# Substitutions in a minibinder against Pontibacter excinuclease ABC subunit C

The target was excinuclease ABC subunit C from Pontibacter, a nucleotide excision repair protein, and the sequence used may represent a single domain.

Target sequence: MQVHEPHYFVYIFGDQPREDVEIGIAGNLQHLAHTKEAPAPHKAPPAKLVYYEHYKVEDEALNRERQLRDGTRDATYQLIESMNPNWLDLSDTLED

The site combined strand residues, including Y52 to H54, with the helices and loops near the target's C terminus, which offered hydrophobic side chains and ended in the acidic E95 and D96. The binder was a helical protein of 89 residues that met this surface with its first two helices.

Starting binder sequence: SIYDQAIKNFEVPADLVREAAAAGDYARMERRYRKFRDFLEDYIEAFERKLAREPGDRELRRYVRQLRRFLRRLKRFHRRAIRRLRAQQ

A model of the two together, with the target as the first chain:
């Protein structure tokens, strides 16, 4: 049985505060957070979900993702820290 | 405001709690509720400490009020769900 309305998440994964981050879009944050623990070929990707925004309309999520990708690293860090100053792993609230 | 966005983001784990309850999966609802409640208690305390250091920050004070209200609503939902389970016995 096909399930449910689409959901779009603009997300940021990080590791240590103010280091590498990965910005993206996904339909299922719970699955994505689990997948980030998979081995990487040459560099471990950031594994902690440090920020996300929920959208019901794909174009809004895509526009926001582009906006974040076009921003500076400092702007991205400031955004994360405005709501998650301690860079906590937000996926802990999304696990079963 | 950025704080309004944060409250919207917290609706995601709150919805996961509500979805488990609606499915009748009370064990899952209970696990999701406890994890989110404990996260929120610690999260709110961090902002309360920040507000204590900056007591004149009206936007931060409003945010702390919003967070505490959000947590109270989550706890009320949980109590109502438990009462419904007991009423079915």
């Amino acid at each position: 049985m096909q399930v449910h309305e689409p959901h779009y998440f603009v997300y940021i994964f990080g590791d240590q505060p103010r280091e590498d981050v990965e910005i993206g879009i996904a339909g299922n944050l719970q699955h994505l957070a689990h997948t980030k623990e998979a081995p990487a070929p040459h560099k471990a990707p950031p594994a902690k979900l440090v920020y996300y925004e929920h959208y019901k309309v794909e174009d809004e999520a895509l526009n926001r993702e582009r906006q974040l990708r076009d921003g500076t690293r400092d702007a991205t860090y400031q955004l994360i820290e405005s709501m998650n100053p301690n860079w906590l792993d937000l996926s802990d609230t999304l696990e079963d | 405001s950025i704080y309004d966005q944060a409250i919207k983001n917290f609706e995601v784990p709150a919805d996961l709690v509500r979805e488990a309850a609606a499915a009748g999966d009370y064990a899952r609802m209970e696990r999701r509720y406890r994890k989110f409640r404990d996260f929120l208690e610690d999260y709110i305390e961090a902002f309360e400490r920040k507000l204590a250091r900056e007591p004149g920050d009206r936007e931060l004070r409003r945010y702390v009020r919003q967070l505490r209200r959000f947590l109270r609503r989550l706890k009320r939902f949980h109590r109502r769900a438990i009462r419904r389970l007991r009423a079915q016995q």

All structures and effects here were computed rather than measured, each outcome coming from a comparison of predicted interfaces. Every mutant was made from, and compared with, the incumbent, meaning the best design up to that point. All substitutions were in the binder.

## 1. N9E

N9, in helix 1, lay against target Y52 and formed hydrogen bonds with it, including to its backbone. Glutamate was predicted to diminish binding. E9 kept a bond from its own backbone to Y52 and reached target E53 and H54, but bonded to the backbone of H54 in place of that of Y52. Losing the amide and putting a negative charge beside E53 may both have been costly.

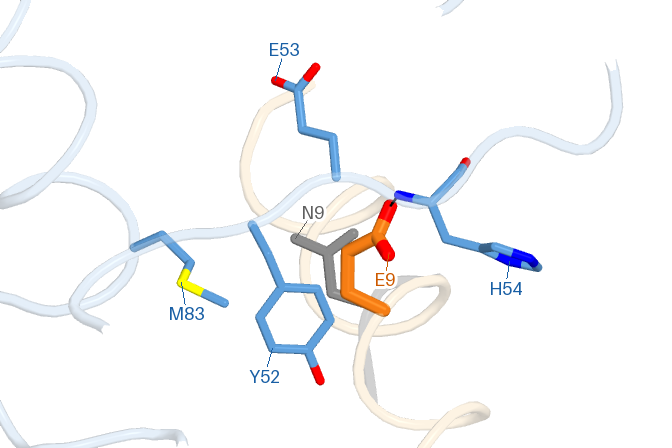
N9E, with the old side chain in gray, the new one in orange and target Y52, E53, H54 and M83 in blue. Throughout, dashed lines are the polar contacts of just the one model drawn; the discussion ignores those that don't recur across predictions.

## 2. A6D/F39P

A6 in helix 1 touched target M83, while F39 in helix 2 rested on target L88, L90 and T93. Computed binding went down sharply, and the binder could not be placed reliably. Aspartate may suit the methionine surface poorly, and proline would remove an aromatic ring while straining the helix, but their effects were not separated.

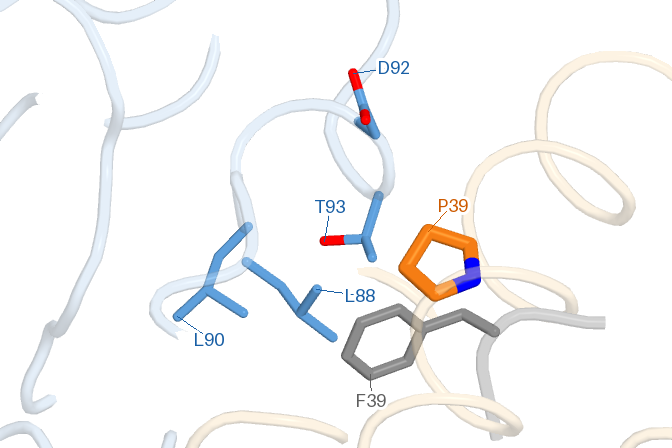
F39P beside target L88, L90, D92 and T93.

## 3. L16G

L16 extended from helix 1 to target Q30 and L94. Replacing it with glycine was expected to hurt. G16 made no lasting contact, and binder P13 also lost touch with L94. The likely cost was lost hydrophobic packing, perhaps compounded by glycine loosening the helix.

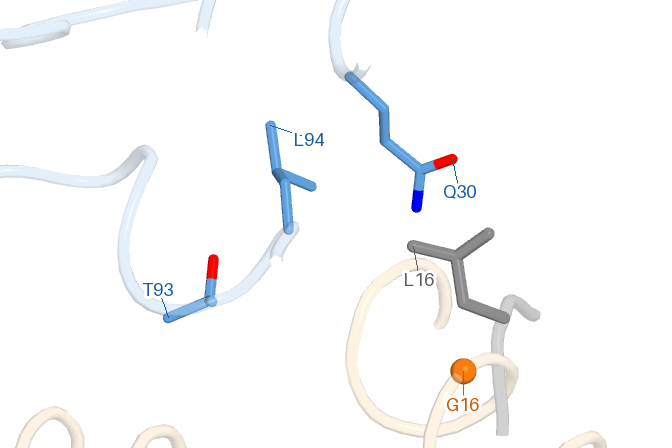
L16G with target Q30, T93 and L94.

## 4. V12Y

V12, in helix 1, faced the rings of target F9, Y52 and H54. Tyrosine was predicted to boost binding, and this mutant became the incumbent. Y12 kept F9 and exchanged the other partners for target L29 and L94, while binder R28 and R32 gained contacts with target D96 and E95, respectively. The larger ring probably bridged the strand surface and the C-terminal region better than valine could.

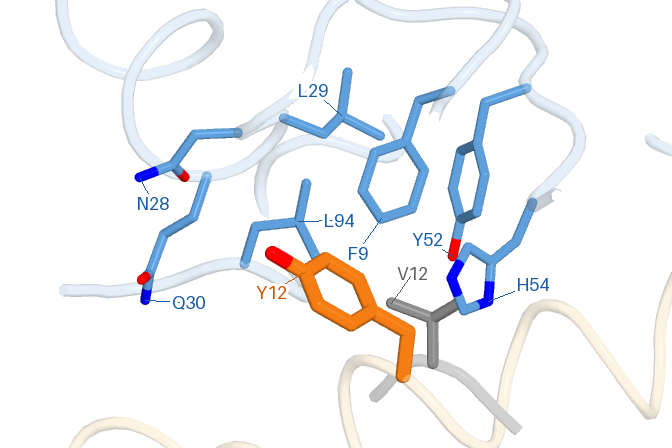
V12Y among target F9, L29, Y52, H54 and L94.

## 5. F10N/F47Y

F10 in helix 1 only grazed target Y52, and F47 in helix 2 lay against target M83 and P85. The pair was expected to hurt badly, and no dependable arrangement of the complex emerged. Both substitutions added polarity where there had been plain hydrophobic rings, which may have disturbed the interface or the binder's fold. Neither could be singled out.

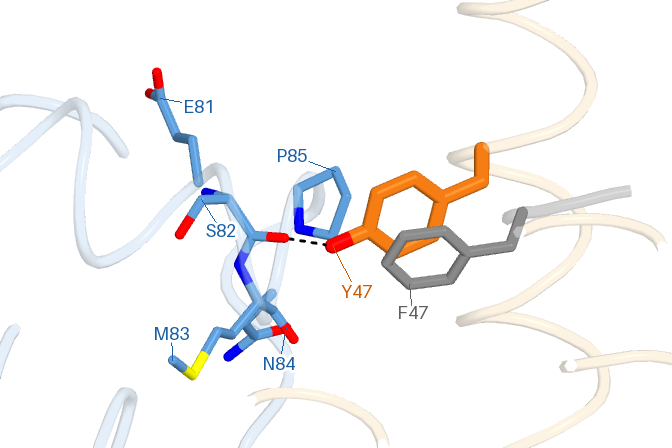
F47Y near target S82, M83 and P85.

## 6. N9K/R32Y

Binder N9 was hydrogen-bonded to target Y52, and R32 in helix 2 to the backbone of target E95. With both replaced, computed binding fell steeply. The binding geometry became uncertain, leaving no new contacts to interpret. Loss of the short amide at the strand, loss of a positive charge near the acidic tail, or both could have been responsible.

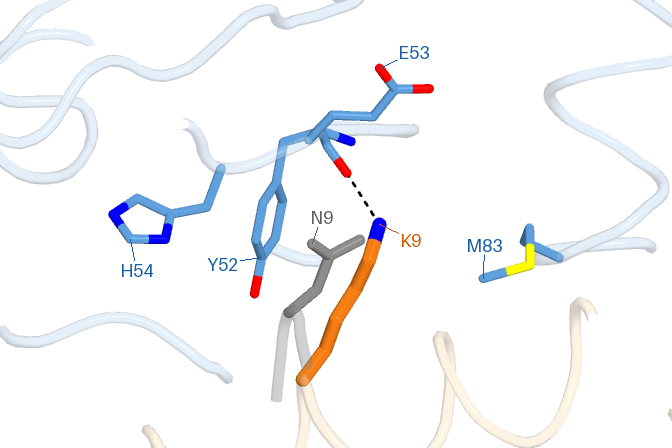
N9K alongside target Y52, E53, H54 and M83.

## 7. P13Y

P13 sat in helix 1 against target T93 and L94. Tyrosine was predicted to diminish binding greatly, and the binder no longer had a well-defined position. Although proline usually suits helices poorly, its compact ring may have fitted a space too tight for tyrosine, or shaped the helix in a useful way.

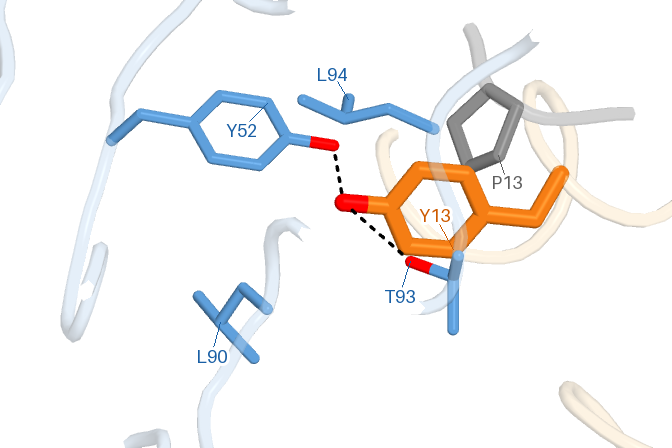
P13Y with target Y52, L90, T93 and L94.

## 8. D42L/A46H

Both positions were in helix 2, where D42 had no consistent target partner and A46 just brushed target N86. Computed binding went up, and both substitutions were carried forward. H46 met target P85, whereas L42 still had no partner. In helix 1, I2 moved from target M83 to L79, and N9 gained target E53 and M83 but lost the bond from its own backbone to target Y52. The histidine contact might have helped, but so might leucine's greater helix propensity or the removal of a negative charge.

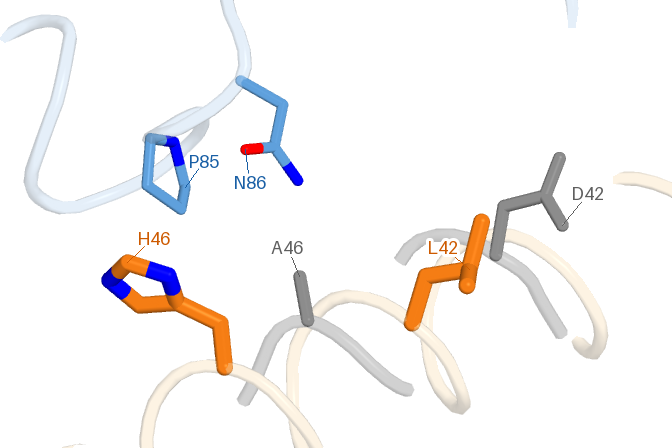
D42L/A46H with target P85 and N86.

## 9. Y43V

Y43 in helix 2 contacted target M83 and P85 and hydrogen-bonded to the backbone of target S82. Valine was expected to help, making this mutant the incumbent. V43 retained only P85, but binder Y3, Y12 and P13 gained contacts with target S82, H54 and Y52, respectively. Some others disappeared, including that of binder L16 with target Q30. Removing the bulky ring may have let the binder settle into a better overall fit.

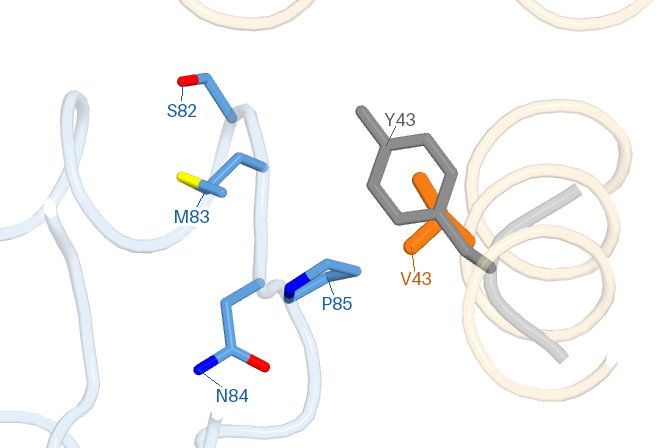
Y43V beside target S82, M83, N84 and P85.

## 10. Y63S

Y63 reached from helix 3 to form a hydrogen bond with the backbone of target S82. Serine left computed binding about level and was not kept. S63 had no persistent target contact, and contacts shifted elsewhere, with binder L16 regaining target Q30. The tyrosine's bond appeared dispensable, or was offset by those shifts.

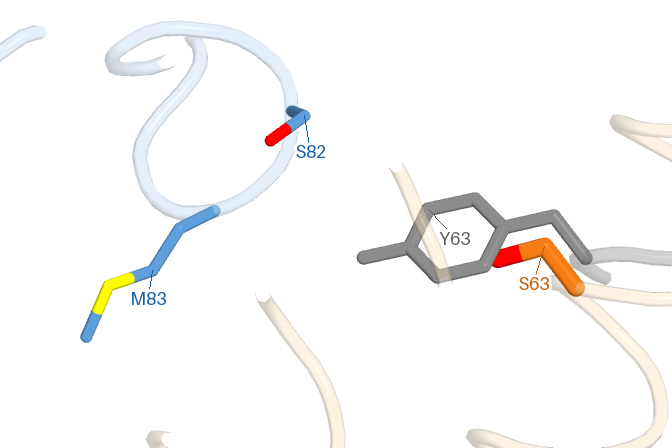
Y63S with target S82 and M83.

## 11. D4E/H46A

D4 in helix 1 had no regular contact with the target, while H46 in helix 2 touched target P85. The pair was expected neither to help nor to hurt, so the incumbent stayed. E4 remained unengaged, and A46 still reached P85. Since alanine could return without evident cost, D42L looked the likelier source of the gain in mutant 8, although positions 4 and 43 now differed too.

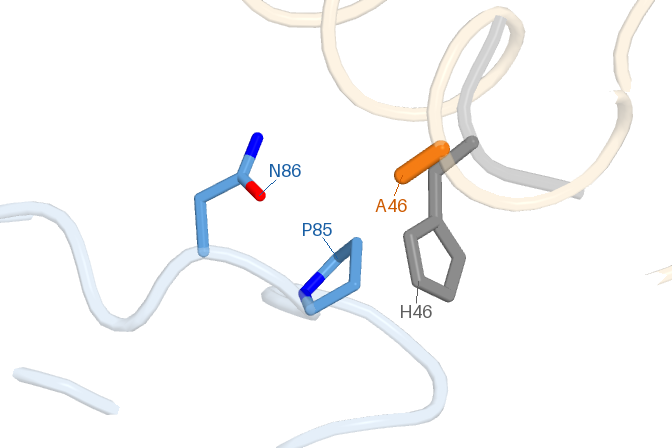
H46A next to target P85 and N86.

## 12. F10Y

In the incumbent, F10 of helix 1 rested on target M83. Predicted binding hardly moved with tyrosine, which was not adopted. Y10 kept that contact and added a hydrogen bond to the M83 backbone, while binder R32 lost its salt bridge to target D96. The new bond may only have repaid the cost of taking a hydroxyl out of water.

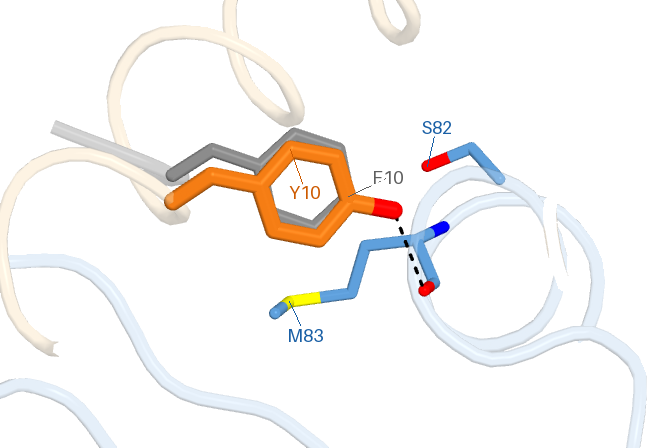
F10Y near target S82 and M83.

## 13. R28Q

R28, in helix 2, lay against the target's terminal D96. Glutamine made no appreciable difference to computed binding, and arginine was retained. Q28 only skimmed D96, suggesting that neither close contact nor positive charge at this position contributed much.

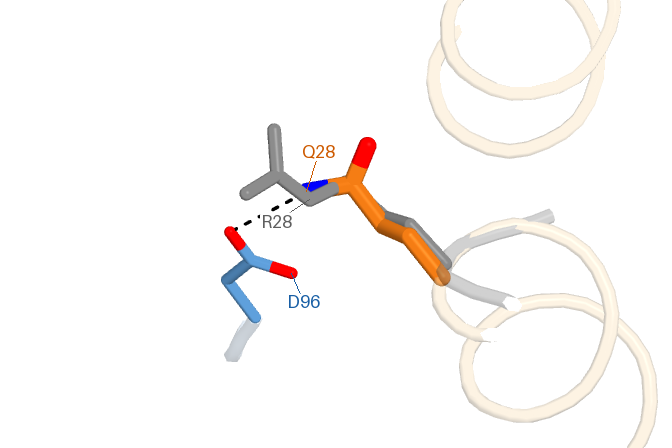
R28Q with target D96.

## 14. Q5M

Q5 sat early in helix 1, touching target E53. Computed binding held steady with methionine, and the incumbent was unchanged. M5 touched the same residue, so the contact probably relied on the length of the side chain more than on its amide.

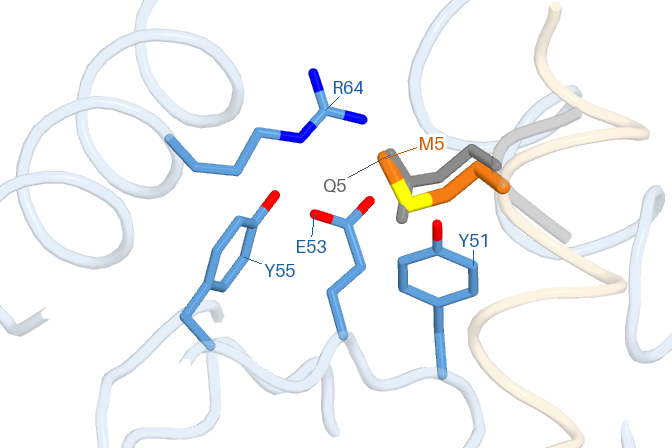
Q5M among target Y51, E53, Y55 and R64.

## 15. Y12W/F47M

Binder Y12 contacted target F9, Y52, H54 and L94, and binder F47 contacted target S82 and P85. The mutant was predicted to bind about as well as the incumbent and was set aside. W12 stayed on the aromatic cluster, exchanging L94 for target H7, while M47 kept the phenylalanine's partners. Both seemed adequate hydrophobic replacements, though opposing effects could have cancelled.

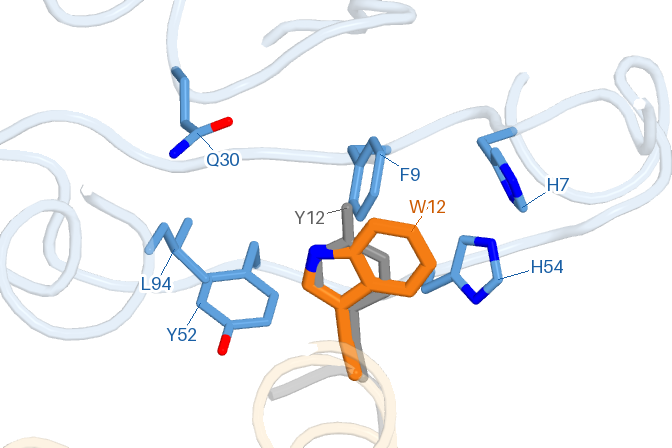
Y12W with target H7, F9, Y52, H54 and L94.

## 16. I2E

I2, at the start of helix 1, met target Q78, L79 and S82. Glutamate was predicted to be roughly neutral and was not carried forward. E2 still touched L79, and its backbone hydrogen-bonded to S82. At the end of the helix, the charge could probably remain in water.

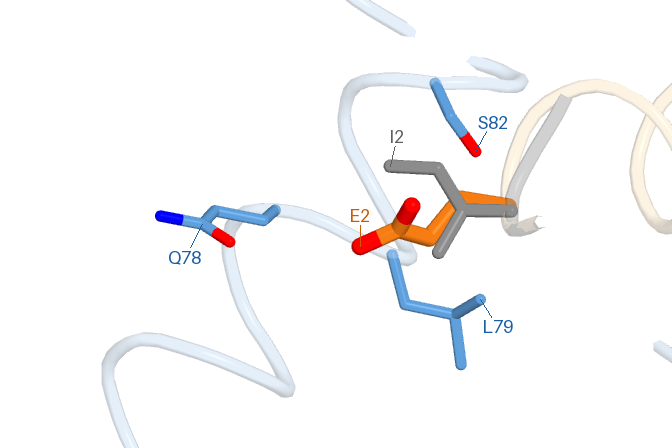
I2E beside target Q78, L79 and S82.

## 17. F10L

Binder F10, whose ring lay on target M83, was changed to leucine. Computed binding was essentially the same, so phenylalanine stayed. L10 maintained the M83 contact, and the surrounding shifts matched those seen with F10Y. A hydrophobic side chain apparently sufficed here without being aromatic.

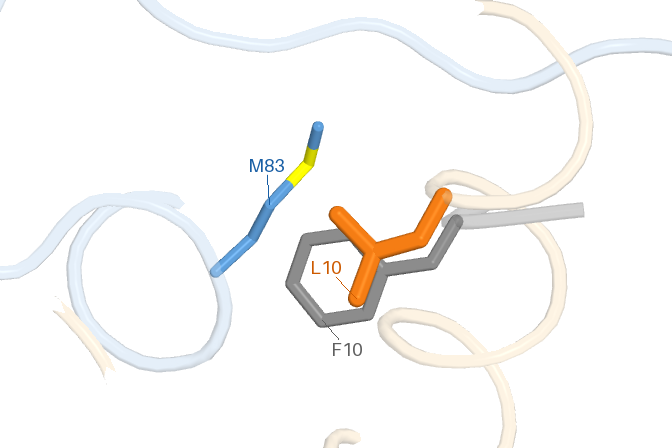
F10L next to target M83.

## 18. F47A

F47 projected from helix 2 onto target S82 and P85. Trimming it to alanine had little predicted effect, and the incumbent stood. A47 no longer engaged the target and binder V43 lost P85, while binder N9 and L16 regained target Y52 and Q30. The ring seemed dispensable, so the drop in mutant 5 more plausibly came from N10 or the added hydroxyl of Y47, although that mutant had an earlier background.

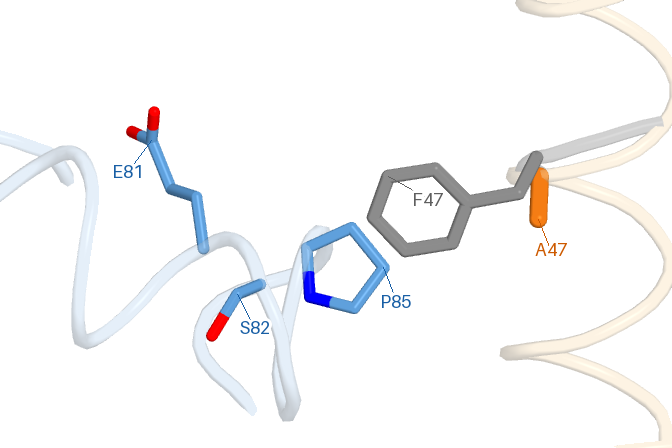
F47A with target E81, S82 and P85.

## 19. Q5Y

Binder Q5, in contact with target E53, was replaced by tyrosine. No clear change in binding was predicted, and glutamine was kept. Y5 reached target R64 and L79 as well as E53, while binder P13 lost target Y52. The wider contact brought no evident benefit, consistent with a tolerant position.

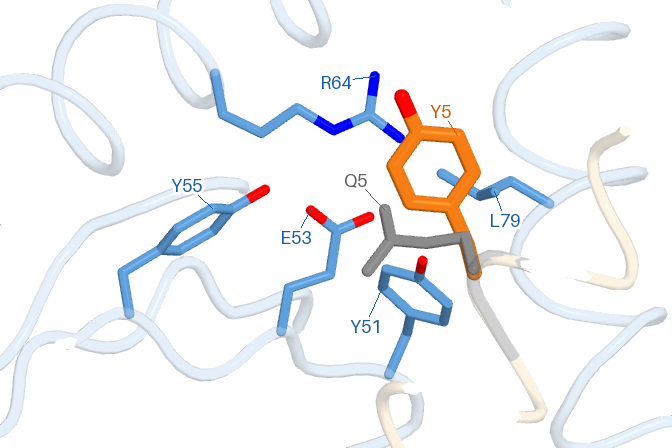
Q5Y among target Y51, E53, Y55, R64 and L79.

## The final design and what the target favored

The best design was mutant 9, carrying V12Y/D42L/Y43V/A46H. Its computed binding was far above that of the start, and its interface was predicted with confidence.

Final binder sequence: SIYDQAIKNFEYPADLVREAAAAGDYARMERRYRKFRDFLELVIEHFERKLAREPGDRELRRYVRQLRRFLRRLKRFHRRAIRRLRAQQ

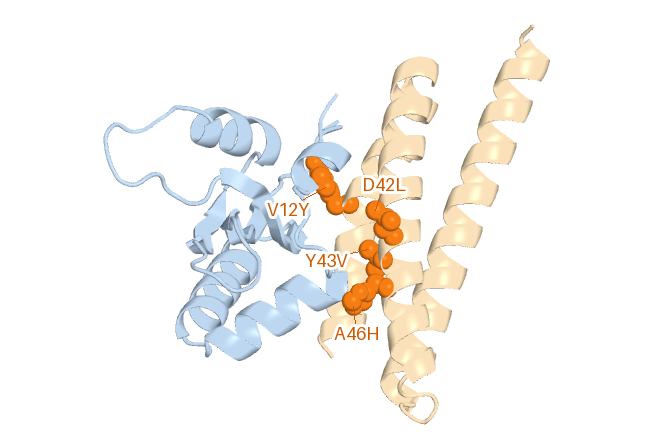
The final complex, with the target in pale blue, the binder in pale orange and the side chains that differ from the start as orange spheres.

On binder helix 1, the predictions favored a large aromatic residue at position 12, facing target F9, Y52 and H54. They preferred asparagine at 9, which in the final design hydrogen-bonded to target Y51 and the Y52 backbone, along with compact proline at 13 and leucine at 16 against target L94. Target M83 was met by the small A6 and by position 10, where phenylalanine, tyrosine and leucine served about equally.

On helix 2, the predictions favored valine over tyrosine at 43, beside target P85, and probably leucine over aspartate at 42, for reasons direct contacts did not explain. Binder F39 covered target L88, L90 and T93, and R32 paired with target D96. Both looked worth keeping, although each was changed only alongside another substitution. Binder positions 2, 4, 5, 28, 46 and 63 tolerated the replacements tried, and 47 accepted methionine or alanine.

The predictions argued against glutamate at 9, bulky tyrosine at 13 and glycine at 16, and strongly against the pairs A6D/F39P, F10N/F47Y and N9K/R32Y. Overall, they favored hydrophobic side chains sized to each part of the site, arranged around an amide bonded to the target's strand. An extra contact or hydrogen bond did not by itself ensure better computed binding.